# Mutational analysis of a nanobody against a Terriglobia plasmid stabilization protein

The starting design was a nanobody modelled against a plasmid stabilization system protein from Terriglobia, with its CDR loops lying across a largely helical surface.

Target: MKIEFLPRAEGDIIRQFRYYLVEQEAPMTAMRFREAVIESVKHLQPHPPIGSLFPGSIPGLRSWPVKGFEMIRIYYFEAPGCLRVVRVLHGKREVRRILKWEE

Starting nanobody: QVQLQESGGGLVQAGGSLRLSCTVSGRLTVFSDIGWFRQAAGKGREFVAAMPWLVGFAYHTDSVKGRFTISKDSAKNTMYLQMNSLKPEDTAVYYCAHRNVLNSPGRPEGYGNWGQGTQVTVSS

In CDR1 (numbering is sequential along each chain), R27 and D33 formed salt bridges with target E10 and R34, respectively, while V30 and F31 lay among target F5, I13, I14 and I38. CDR2 covered target I14, F17, P27, M31 and R34, and CDR3 reached target F5 and I38. All structures and binding effects described here were inferred by computation rather than observed.

## 1. V101->I

Binder V101, in CDR3, rested against target I38. Isoleucine was expected to enhance affinity, and this candidate became the parent sequence. I101 kept that contact and also reached target R34, suggesting that the added carbon extended the packing along the helix.

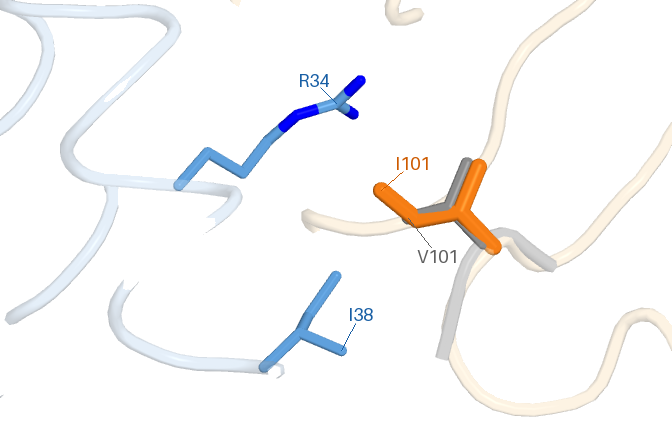
V101->I beside target R34 and I38, with the old side chain gray, the new one orange and target residues blue. Only one of the repeated predictions is pictured each time, with dashes for its possible hydrogen bonds; only those that persist from model to model count as bonds in the text.

## 2. L102->R

The neighbouring CDR3 residue, L102, touched I3 and F5 on a target strand. The mutation was expected to reduce affinity. Arginine met target I38 and made backbone-mediated hydrogen bonds with target I3 and K42, but these apparently did not repay the lost hydrophobic packing on the strand. Binder F57 also parted from target M31.

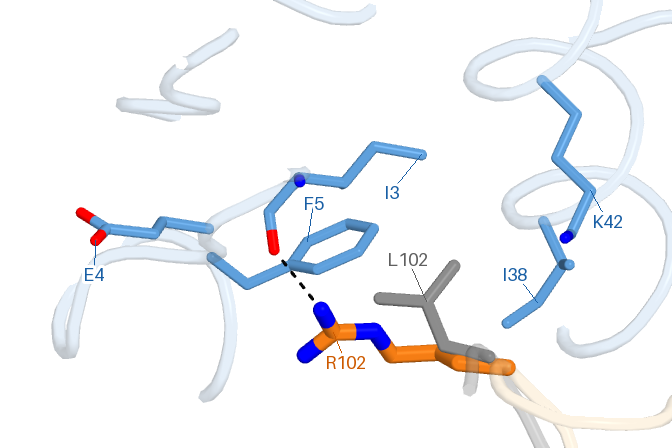
L102->R with target I3, E4, F5, I38 and K42.

## 3. P105->T

P105 of CDR3 had no persistent contact with the target. Predicted affinity was essentially unchanged with threonine, so the parent sequence stood. T105 likewise found no partner, and a new contact between binder Y59 and target M31 brought no evident benefit.

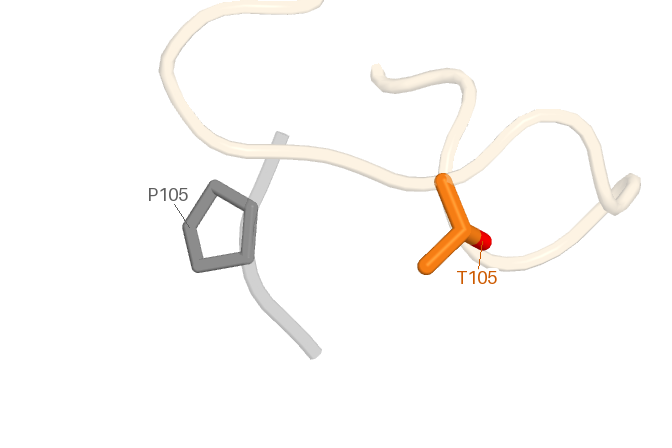
P105->T, with the old binder overlaid on the new pose and no target residue near enough to draw.

## 4. F31->L

In CDR1, F31 sat against target F5, R34 and I38. Leucine was expected to reduce affinity sharply. The candidate could not be placed reliably on the target, perhaps because a smaller aliphatic side chain could not fill the space of the ring.

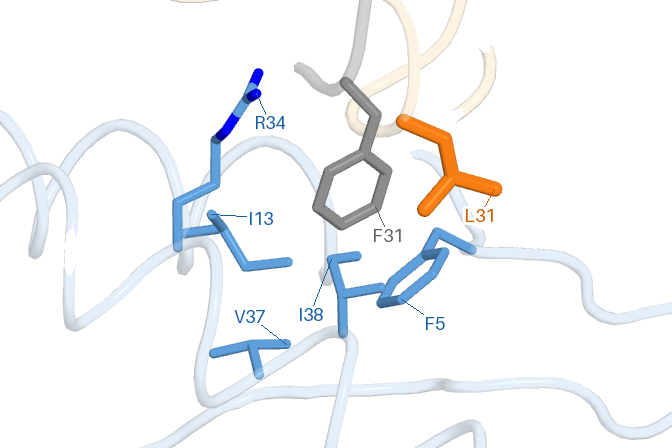
F31->L among target F5, I13, R34, V37 and I38.

## 5. L54->Q

L54 of CDR2 touched target I14 and made a backbone hydrogen bond to target R18. Glutamine was expected to leave affinity much the same and was not retained. It still lay against I14, and the absence of the hydrogen bond seemed to cost little.

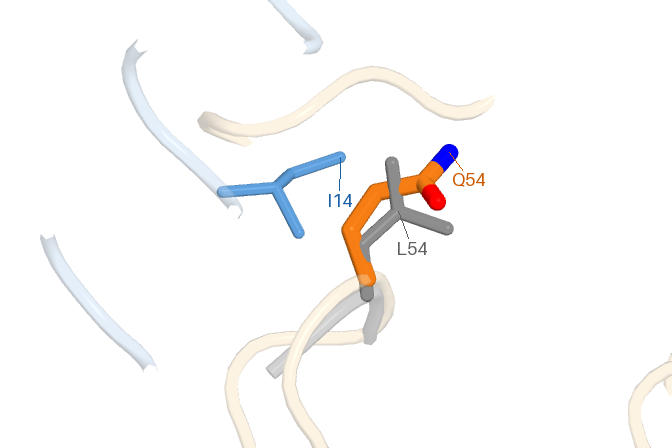
L54->Q beside target I14.

## 6. D33->S

Binder D33 paired its negative charge with target R34. A large reduction in affinity was expected from serine. No dependable binding orientation emerged, which suggested that the salt bridge helped to position the nanobody.

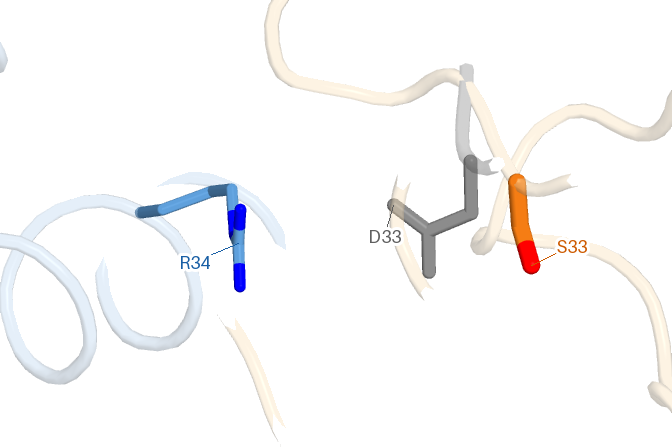
D33->S beside target R34.

## 7. V55->M

V55, in CDR2, leaned on the ring of target F17. With methionine, expected affinity hardly moved, and valine was kept. M55 touched both F17 and R34 of the target, but binder L54 lost contact with target I14, so gain and loss may have cancelled.

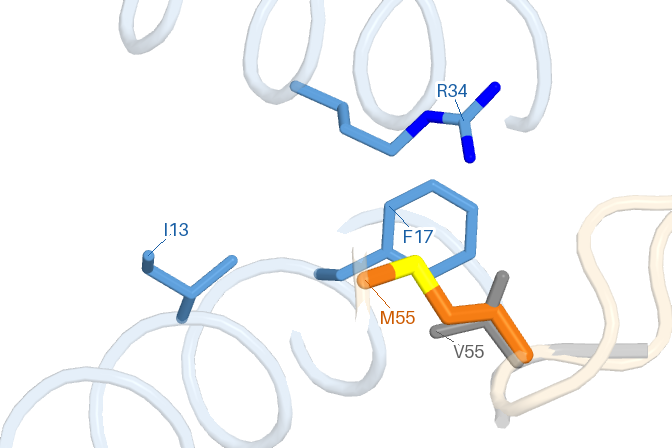
V55->M with target I13, F17 and R34.

## 8. L54->S

Serine replaced binder L54, which contacted target I14 and, through a backbone hydrogen bond, target R18. The candidate was expected neither to enhance nor to reduce affinity appreciably and was set aside. S54 still reached I14, while binder Y59 met target M31. A bulky hydrophobic side chain appeared unnecessary here.

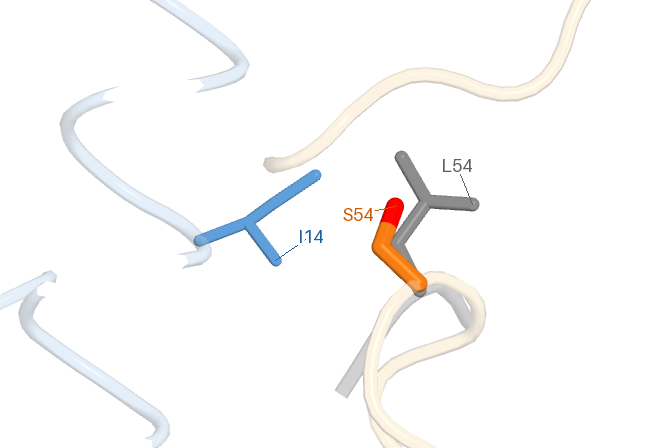
L54->S beside target I14.

## 9. L102->V

This mutation shortened the CDR3 leucine lying on target I3 and F5. It was expected to reduce affinity. Valine kept both partners and added target I38, so the contacts alone did not explain the result. Leucine's length and shape may simply have fitted better than either valine or arginine.

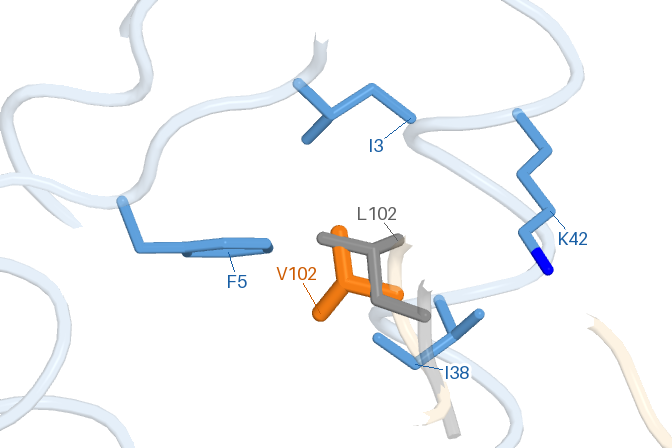
L102->V with target I3, F5, I38 and K42.

## 10. D33->A

Alanine took the place of binder D33, the salt-bridge partner of target R34. Affinity was predicted to fall steeply. As with serine, the placement of the nanobody became uncertain, consistent with a need for the carboxylate.

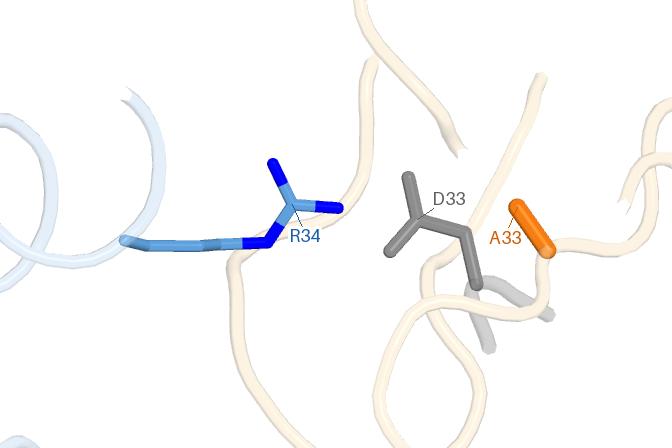
D33->A beside target R34.

## 11. F31->Y

Tyrosine added a hydroxyl to the CDR1 ring that contacted target F5, R34 and I38. This was expected to reduce affinity greatly. Y31 kept those neighbours and also touched target I13 and V37, but its hydroxyl was probably hard to accommodate in such nonpolar surroundings. More contacts did not imply a better fit.

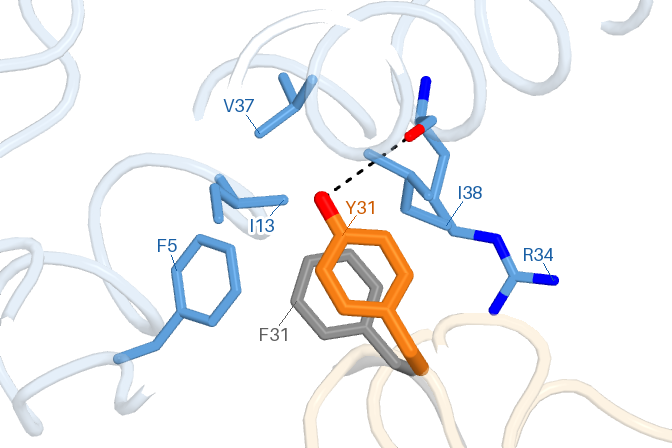
F31->Y among target F5, I13, R34, V37 and I38.

## 12. R27->V

R27 of CDR1 formed a salt bridge with target E10. Little change in affinity was expected from valine, and the parent sequence remained. V27 made no lasting contact, implying that the ion pair contributed little, as is common when charges are exposed to water.

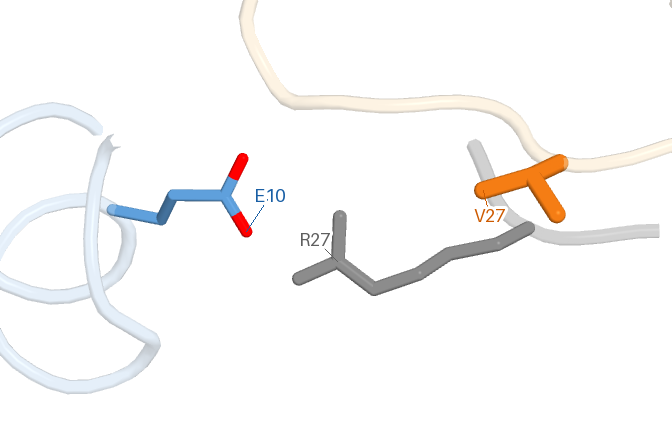
R27->V with target E10.

## 13. T29->I

Binder T29, also in CDR1, only grazed target E10. Isoleucine was expected to reduce affinity. Its contact was equally marginal and offered no clear explanation, although a larger nonpolar group near a carboxylate may have been unfavorable.

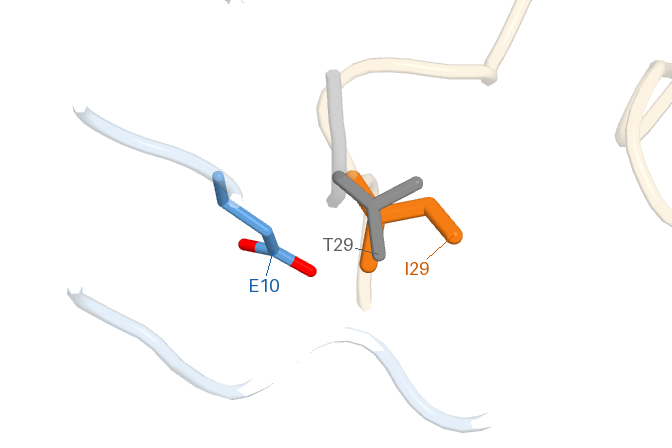
T29->I beside target E10.

## 14. D33->T

This candidate put threonine in place of the CDR1 aspartate paired with target R34. The expected effect was a severe reduction in affinity. The model gave no trustworthy arrangement of the complex. Threonine, serine and alanine all lacked the negative charge, making its loss the likeliest common cause.

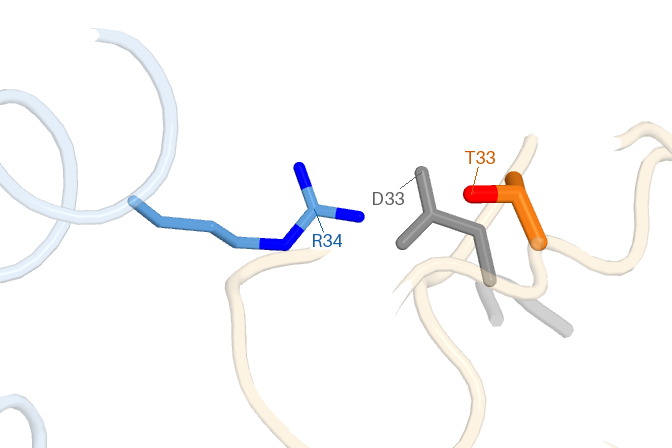
D33->T beside target R34.

## 15. V30->I

V30 of CDR1 nestled against target E10, I13 and I14, with a backbone hydrogen bond to target R34. Enlarging it was expected to reduce affinity. I30 preserved all but the I13 contact, suggesting that the extra bulk kept it from seating as closely on the helix.

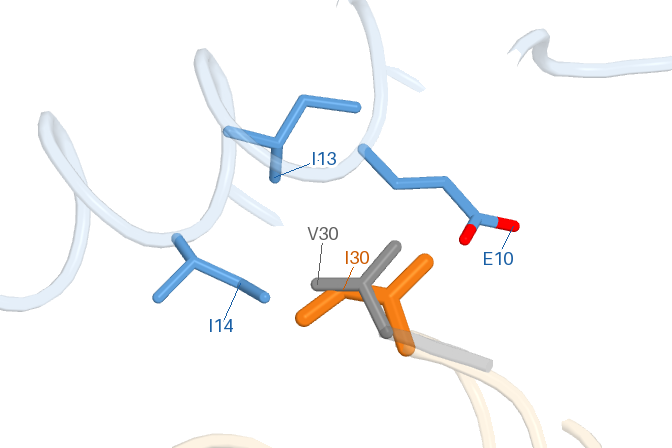
V30->I with target E10, I13 and I14.

## 16. P52->V

In CDR2, P52 lay against target M31 and R34. Valine was expected to enhance affinity greatly and joined I101 in the parent sequence. V52 kept both partners and gained target F17, while binder Y59 met target M31. That Y59 contact had appeared earlier without benefit, so packing against F17, or release from proline's backbone constraint, was the more plausible cause.

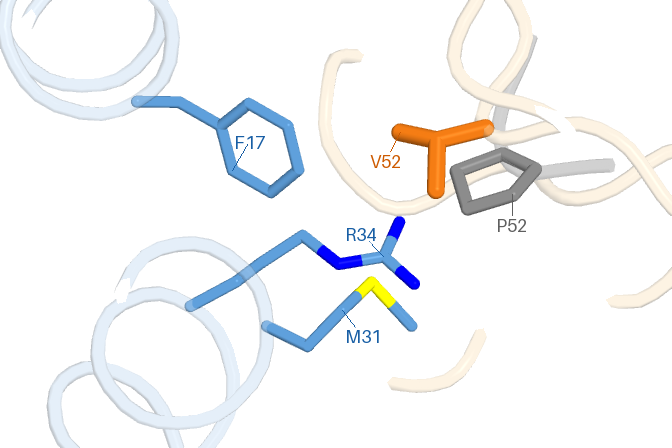
P52->V with target F17, M31 and R34.

## 17. P105->D

In the updated parent sequence, P105 of CDR3 touched target I38 and K42. Aspartate left expected affinity about the same and was not adopted. D105 held no stable contact, even with the positively charged K42, so the proline's packing was probably peripheral.

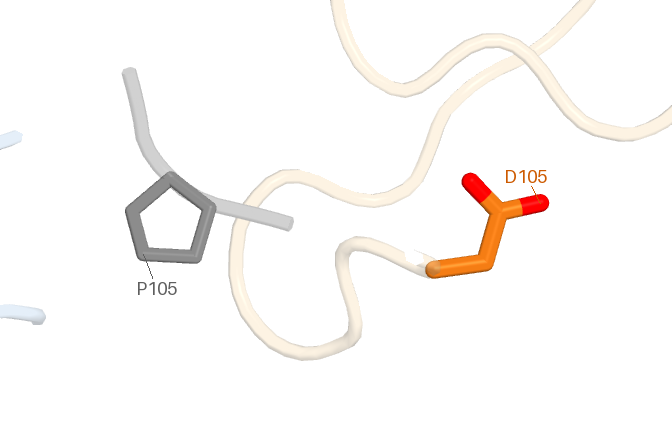
P105->D, with the old binder overlaid on the new pose and no target residue near enough to draw.

## The final design and the target's preferences

The best design carried V101->I and P52->V, which together were expected to enhance affinity greatly over the starting nanobody.

Final nanobody: QVQLQESGGGLVQAGGSLRLSCTVSGRLTVFSDIGWFRQAAGKGREFVAAMVWLVGFAYHTDSVKGRFTISKDSAKNTMYLQMNSLKPEDTAVYYCAHRNILNSPGRPEGYGNWGQGTQVTVSS

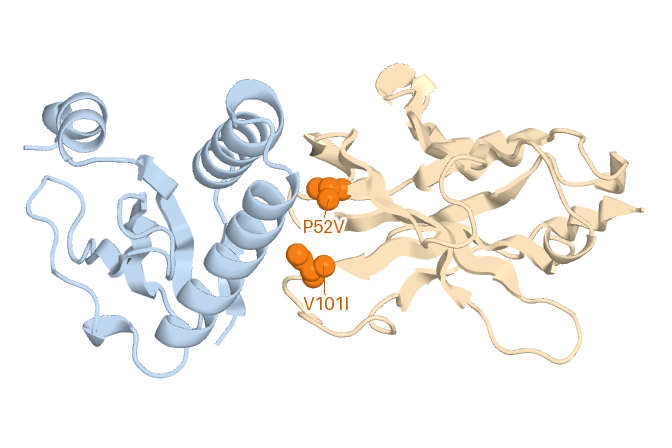
The final complex, with the target pale blue, the binder pale orange and the side chains changed from the start as orange spheres.

The predictions favored hydrophobic packing around a salt bridge to target R34. The most demanding binder positions were D33, which supplied the charge, and F31, whose unsubstituted ring lay against target F5, R34 and I38. Small neutral residues at position 33, and leucine or tyrosine at position 31, were the changes most to be avoided.

Around this core, the predictions preferred aliphatic side chains of particular sizes: binder V52 against target F17, M31 and R34; binder I101 against target R34 and I38; binder L102 on target I3 and F5; and binder V30 on target I13 and I14. They disfavored isoleucine at binder positions 29 and 30, and valine or arginine at 102. Binder positions 27, 54, 55 and 105 tolerated the substitutions tried but gained nothing from them.